# Tuning an antibody against the helical face of an LprI domain protein

The target is a lysozyme inhibitor LprI N-terminal domain-containing protein from Alphaproteobacteria, and the sequence used here may cover just one domain. The binder is an antibody Fv, with a VH and a VL chain.

Target sequence: MRVLAAILTLLISSAAAAQECKTCSMADACTKAYFKATLEAQSATKQAIRDWKQNLDKKASAELSNRGALALQDAMETQVRSELERLKECLAKIR

Starting antibody: VH: QVQLQQSGAELVKPGASVKISCKASGVDFSSSLINWVKQRPGKGLEWIGQIFSSGSLINYNGKFKGKATLTADKSSSTAYMQLSSLSSEDSAVYFCARIDITKSHGAMDYWGQGTSVTVSS VL: DIQMTQTTSSLSASLGDRVTISCRASQDVSNYVNWYQQKPDGTVKLLIYYASNLQSGVPSRFSGSGSGTDYSLTISNLEQEDIATYFCQQNYRLPLTFGGGTKLEIK

The site is helical. One stretch of the target runs from Ala44 to Asn55 and includes Asp51 and Trp52. Another runs from Leu64 to Glu85, passing from the nonpolar Ala71 and Leu72 to the polar Thr78, Gln79, Arg81 and Ser82. At the start, the VH loops cover the area around target Trp52, while VL CDR-L3 meets the polar end. Antibody residues are numbered sequentially along each chain.

All structures and binding effects here are model predictions, not experimental measurements. Each step makes one mutation in the template, the best design so far, and is judged against it.

## Step 1: VH Leu57 to Val

Mutating VH leucine 57 to valine has a strongly negative predicted effect, so the starting design remains the template.

Leu57, in CDR-H2, rests against target Ala44. Valine is also hydrophobic, but it is shorter and branches closer to the backbone, so it may struggle to reach the helix. The mutant gives no reliable model of the complex, which leaves that idea untested.

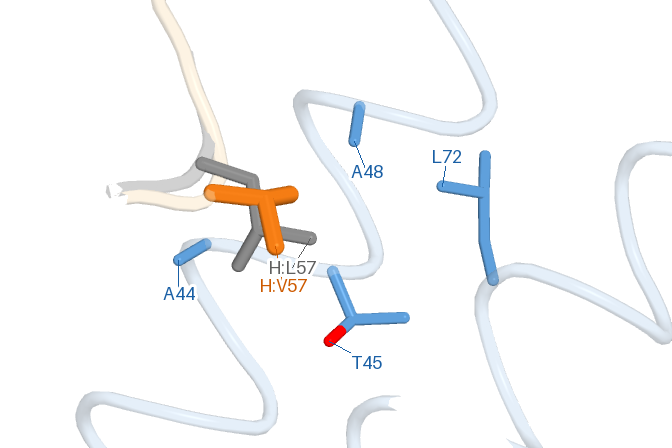
The VH Leu57 to Val mutation near target Ala44, Thr45, Ala48 and Leu72, with the old side chain in gray, the new one in orange and the target in blue. Throughout, dashed lines are the polar contacts of just the one model drawn; the description keeps to bonds found in a majority of the models.

## Step 2: VH Ser56 to Pro

Next, VH serine 56 goes to proline. The predicted effect is strongly negative, and the mutation is dropped.

This CDR-H2 serine lies against target Gln47 and hydrogen bonds to Asp51 and the backbone of Ala48. Proline has neither a hydroxyl nor a backbone NH, and its ring restricts the shapes a loop can take. Distortion of the loop is plausible, though the mutant's placement is too uncertain to say.

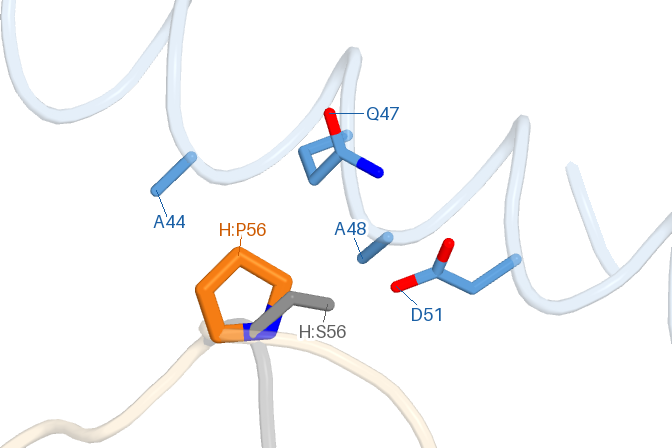
The VH Ser56 to Pro mutation beside target Ala44, Gln47, Ala48 and Asp51.

## Step 3: VL Leu94 to Asn

With VL leucine 94 mutated to asparagine, the predicted effect is strongly positive. This design becomes the template.

Leu94, in CDR-L3, sits against target Thr78 and Gln79, and its backbone hydrogen bonds to Ser82. Asparagine keeps all of that, while adding a hydrogen bond to target Gln79 and another between its own backbone and that of Thr78. Meanwhile, VH Asn59 gives up its hydrogen bond to Gln79 and simply leans on it.

The likely lesson is that a polar patch deserves a polar partner. Asparagine is close to leucine in size, but its amide can both donate and accept hydrogen bonds.

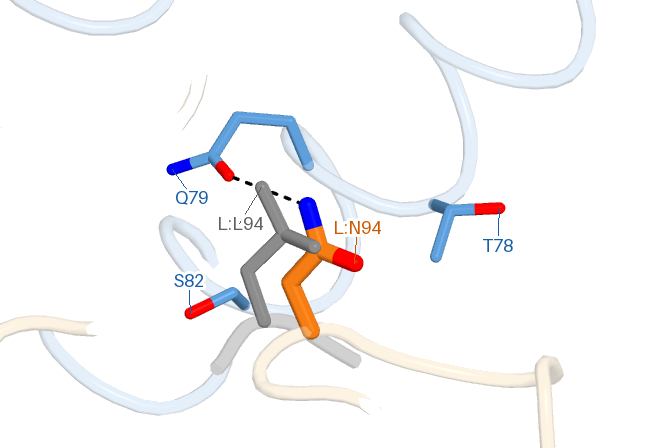
The VL Leu94 to Asn mutation with target Thr78, Gln79 and Ser82.

## Step 4: VL Tyr92 to Gln

The mutation of VL tyrosine 92 to glutamine comes out negative in the prediction and is not kept.

Tyr92, also in CDR-L3, lies against target Arg81 and hydrogen bonds to it through the backbone. Glutamine loses both interactions and only grazes target Thr78. An aromatic ring offers arginine a broad, flat surface, and that support may also hold the backbone in position for the bond.

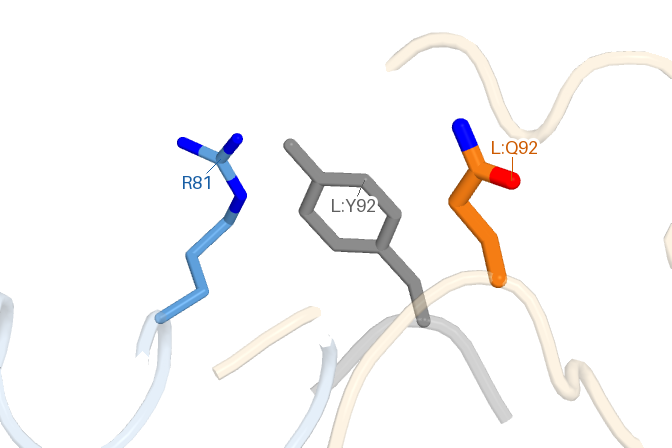
The VL Tyr92 to Gln mutation next to target Arg81.

## Step 5: VH Ile101 to Leu

Changing VH isoleucine 101 to leucine gives a negative predicted effect, and isoleucine stays.

From CDR-H3, Ile101 nestles among target Trp52, Gly68, Ala71 and Leu72. Leucine keeps only Ala71 and Leu72, and neighboring VH Thr102 also loses touch with target Trp52. Leucine and isoleucine have the same atoms, so shape is the probable cause: branching near the backbone seems to fill this spot better.

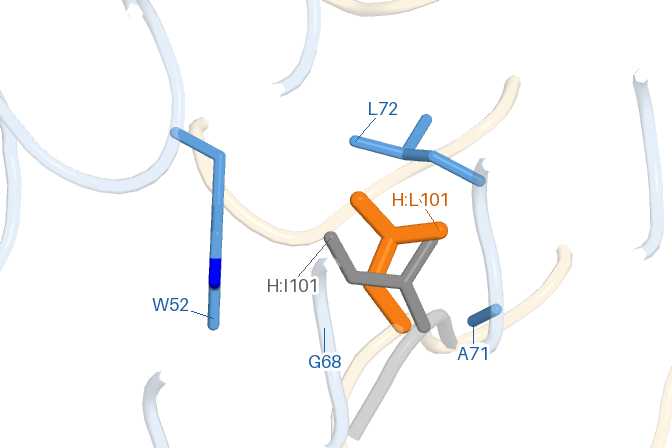
The VH Ile101 to Leu mutation among target Trp52, Gly68, Ala71 and Leu72.

## Step 6: VH Phe52 to Leu

For VH phenylalanine 52 to leucine, the predicted effect is strongly negative. The template is unchanged.

This CDR-H2 ring contacts target Ala48, Trp52 and Leu72, bridging the two helical stretches. Leucine still reaches Ala48 and Leu72 but misses the tryptophan. Along the loop, VH Ser54 loses its hydrogen bond to target Asp51, and VH Ser56 loses its bond to the target's Ala48 backbone. The ring may therefore help seat the loop as well as cover nonpolar surface.

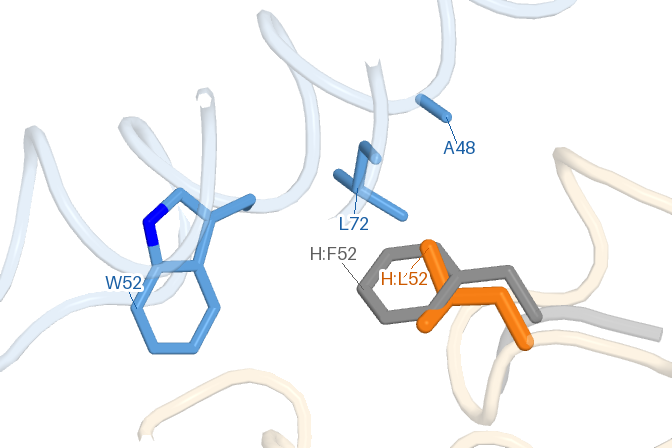
The VH Phe52 to Leu mutation facing target Ala48, Trp52 and Leu72.

## Step 7: VH Leu57 to Val

VH leucine 57 to valine returns, now in the template carrying VL Asn94. Its predicted effect is again strongly negative, and it is discarded.

This time there are contacts to inspect. Where leucine rests on target Ala44, valine hardly brushes it. VH Ser56 trades its contact with target Gln47 for one with Ala48 and loses its hydrogen bond to the Ala48 backbone. The shorter side chain appears both to fall short and to unsettle its neighbor.

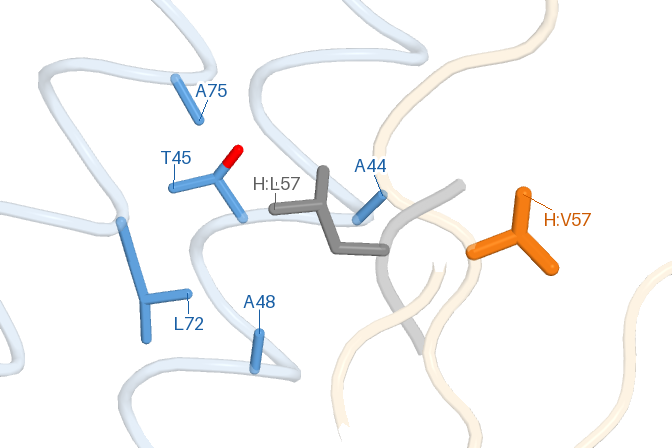
The VH Leu57 to Val mutation with target Ala44, Thr45, Ala48, Leu72 and Ala75.

## Step 8: VH Ser54 to Arg

A strongly negative predicted effect follows when VH serine 54 is mutated to arginine, so serine is retained.

Ser54, in CDR-H2, touches target Asp51 and hydrogen bonds to it. Arginine lies against Asp51 and Asn55, but the hydrogen bond is gone and no salt bridge replaces it. Opposite charges also need the right geometry, and arginine is probably too long for a partner this close.

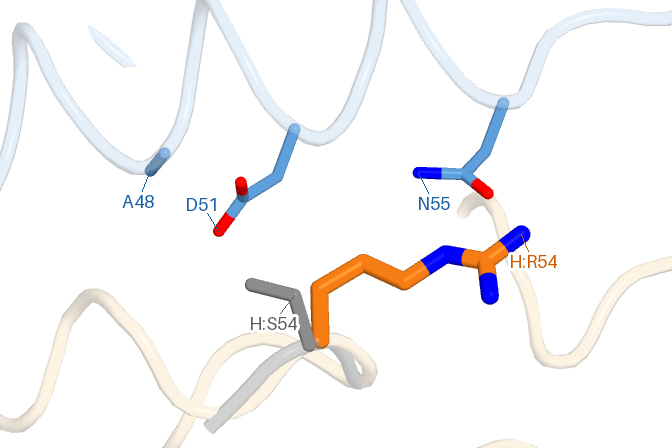
The VH Ser54 to Arg mutation near target Ala48, Asp51 and Asn55.

## Step 9: VH Phe52 to Ile

Here VH phenylalanine 52 becomes isoleucine, with a strongly negative predicted effect. The template keeps phenylalanine.

Isoleucine holds on to target Leu72 but loses Ala48 and Trp52. Together with the leucine result, this suggests that being hydrophobic is not enough. Neither aliphatic side chain spans the patch as the flat ring does.

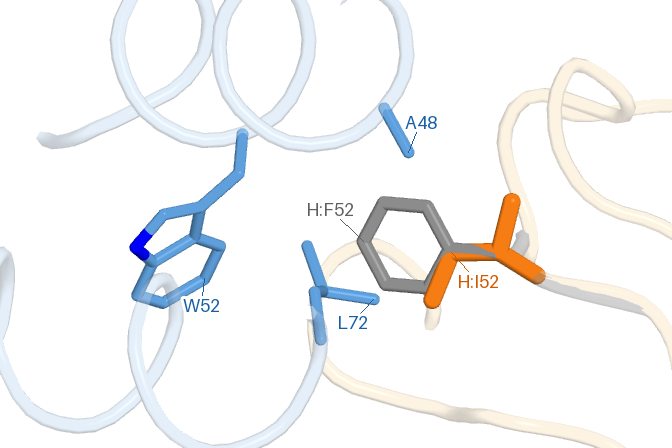
The VH Phe52 to Ile mutation opposite target Ala48, Trp52 and Leu72.

## Step 10: VH Phe52 to Trp

When VH phenylalanine 52 goes to tryptophan, the predicted effect is strongly negative, and the mutation is set aside.

The new ring meets the same target residues as the old one, Ala48, Trp52 and Leu72, so the contacts do not explain the drop. One possibility is that the larger, fused ring fits awkwardly in a space suited to a six-membered one.

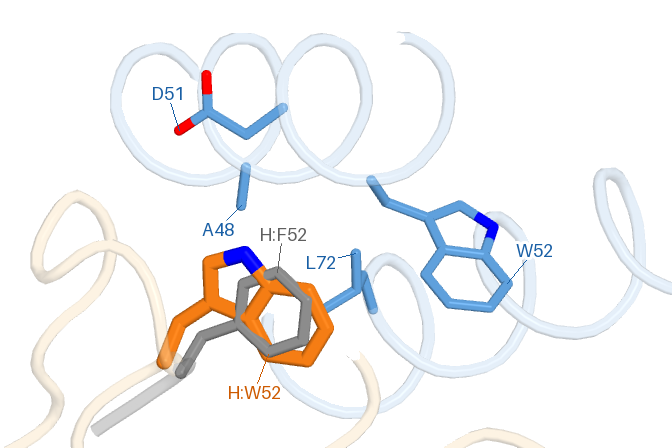
The VH Phe52 to Trp mutation with target Ala48, Asp51, Trp52 and Leu72.

## Step 11: VH Ser56 to Val

The predicted effect of VH serine 56 to valine is strongly negative, leaving the template as it is.

Valine touches target Ala48, but loses serine's contact with Gln47 and its hydrogen bonds to Asp51 and the Ala48 backbone. Over in CDR-H3, VH Ile101 also loses contact with target Ala71. That distant change suggests a wider shift in fit, so the missing hydroxyl may not be the cause by itself.

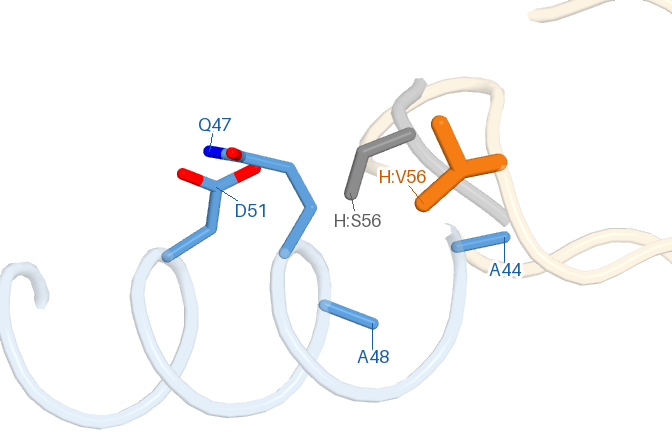
The VH Ser56 to Val mutation alongside target Ala44, Gln47, Ala48 and Asp51.

## Step 12: VH Leu33 to Pro

Mutating VH leucine 33 to proline is strongly negative in the prediction, and leucine remains.

Leu33, in CDR-H1, only skims target Ala75, so there is little direct contact to lose. The mutant yields no dependable binding arrangement. Proline may disturb the backbone that supports the binding loops, but no contacts are available to confirm this.

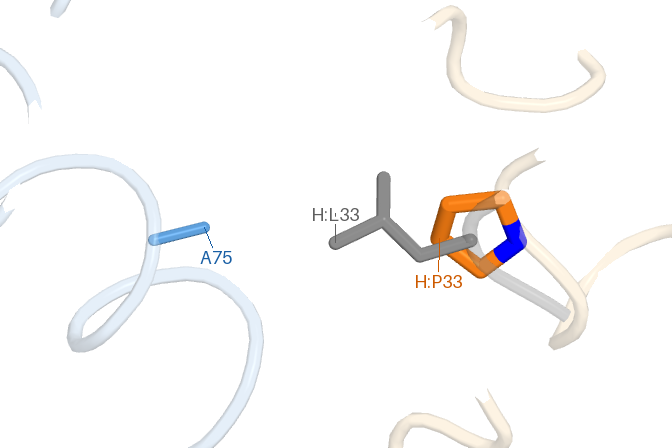
The VH Leu33 to Pro mutation near target Ala75.

## Step 13: VL Tyr32 to Lys

Changing VL tyrosine 32 to lysine has a positive predicted effect. The mutant, which also carries VL Asn94, becomes the template.

Tyr32, in CDR-L1, has no consistent contact with the target. Lysine brings a positive charge into the vicinity of target Arg81, which would ordinarily be repulsive. The contacts do not account for the gain, and it is no reason to pair like charges elsewhere.

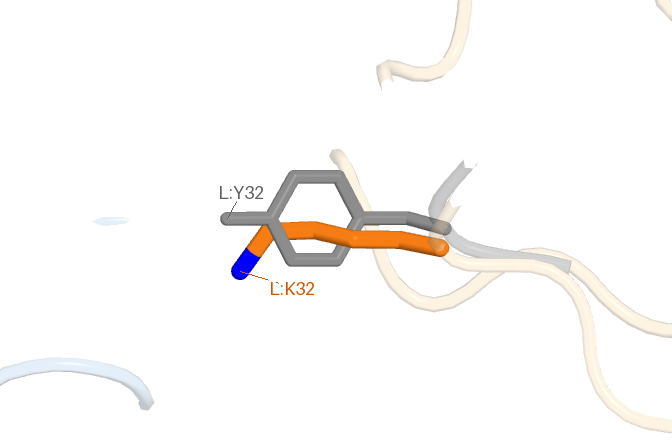
The VL Tyr32 to Lys mutation, with no target residue close enough to be drawn.

## Step 14: VH Phe52 to Tyr

With VH phenylalanine 52 changed to tyrosine, the predicted effect is neutral, so the template stands.

Tyrosine preserves the contacts with target Ala48, Trp52 and Leu72, and VH Ser30 now also presses against target Asn55. Unlike leucine, isoleucine and tryptophan, tyrosine shares phenylalanine's six-membered ring and overall shape. That shape seems to be what matters, with the extra hydroxyl tolerated but unrewarded.

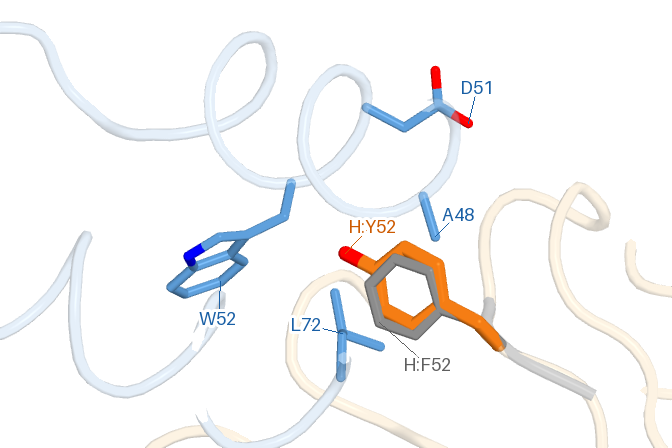
The VH Phe52 to Tyr mutation beside target Ala48, Asp51, Trp52 and Leu72.

## Step 15: VH Ser56 to Val

VH serine 56 to valine is tried again, now alongside VL Lys32. The predicted effect is about neutral, and serine stays.

Valine again lacks the hydrogen bonds to target Asp51 and the Ala48 backbone. This time, however, it keeps the Gln47 contact, and VH Ile101 holds on to target Ala71. Serine's bonds thus look dispensable when the surrounding fit survives. The contacts do not show why the two templates respond so differently.

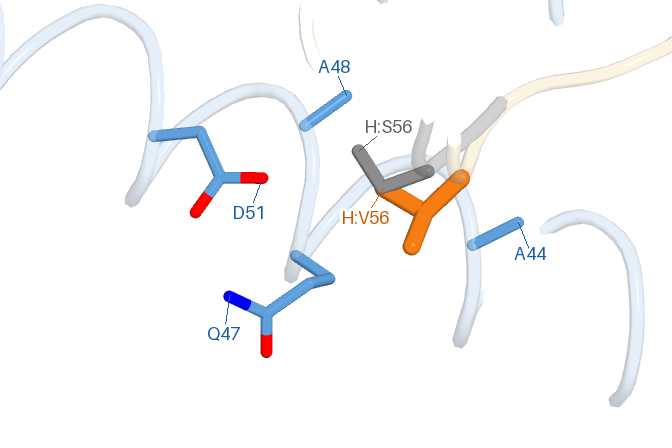
The VH Ser56 to Val mutation with target Ala44, Gln47, Ala48 and Asp51.

## Step 16: VH Ser30 to Met

Taking VH serine 30 to methionine leaves predicted binding essentially unchanged, and the mutation is not adopted.

In the template, this CDR-H1 serine hydrogen bonds to target Asn55. Methionine lies against the same residue without the bond. Here at the rim of the site, one modest interaction seems to be about as good as another.

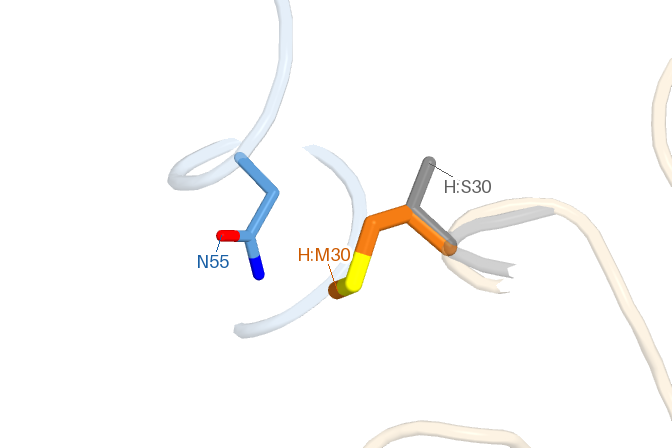
The VH Ser30 to Met mutation next to target Asn55.

## Step 17: VH Ser30 to Arg

For VH serine 30 to arginine, the predicted effect is neutral, and the template keeps serine.

In place of serine's bond to target Asn55, arginine hydrogen bonds to that residue's backbone and forms a salt bridge with target Asp57. Exposed salt bridges often bring little, because water already satisfies both charges and a long side chain must give up flexibility. That may apply here, and it fits the tolerance seen with methionine.

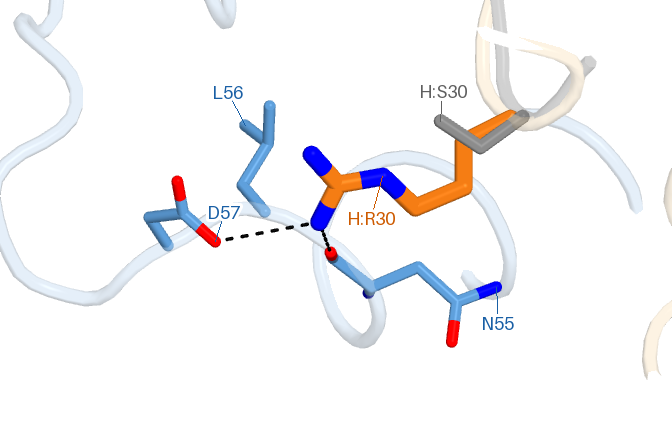
The VH Ser30 to Arg mutation near target Asn55, Leu56 and Asp57.

## The best design

The best design is the template from step 13, with VL leucine 94 to asparagine and VL tyrosine 32 to lysine. VH keeps its starting sequence. The design is predicted to bind far better than the start, and its modelled interface is well defined.

Final antibody: VH: QVQLQQSGAELVKPGASVKISCKASGVDFSSSLINWVKQRPGKGLEWIGQIFSSGSLINYNGKFKGKATLTADKSSSTAYMQLSSLSSEDSAVYFCARIDITKSHGAMDYWGQGTSVTVSS VL: DIQMTQTTSSLSASLGDRVTISCRASQDVSNKVNWYQQKPDGTVKLLIYYASNLQSGVPSRFSGSGSGTDYSLTISNLEQEDIATYFCQQNYRNPLTFGGGTKLEIK

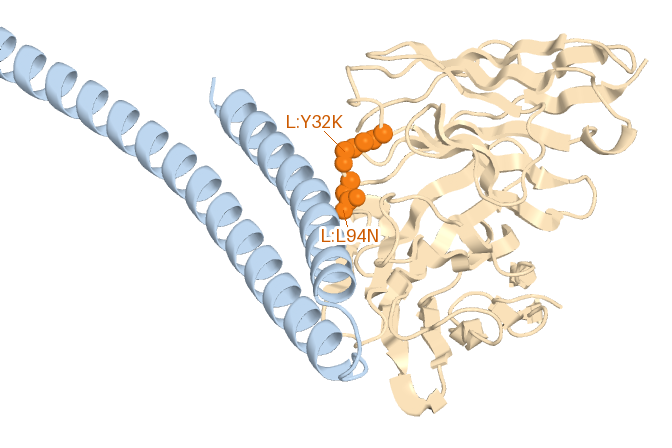
The whole final complex, with the target in pale blue, the antibody in pale orange and the side chains that differ from the start as orange spheres.

## What this target wants from a binder

On the nonpolar patch around target Ala48, Trp52 and Leu72, the predictions favor a precise fit: phenylalanine or tyrosine at VH 52 and isoleucine at VH 101. They also favor leucine's reach at VH 57, which in the final model rests on target Thr45 and Ala48. Beside target Asp51, a small hydrogen-bonding serine is preferred at VH 54. Serine is also the safer choice at VH 56, where the result for valine depends on the template.

At the polar end, the predictions favor asparagine at VL 94 against target Thr78, Gln79 and Ser82, and tyrosine at VL 92 against Arg81. VL Arg93 forms a salt bridge with target Glu85 in both the starting and final models, though its value is untested. Lysine at VL 32 is favored without a clear reason, while VH 30 accepts serine, methionine or arginine.

The predictions argue against proline at VH 33 or 56, arginine at VH 54, and leucine, isoleucine or tryptophan at VH 52. Even mild-looking swaps, such as leucine at VH 101 or valine at VH 57, are predicted to weaken binding.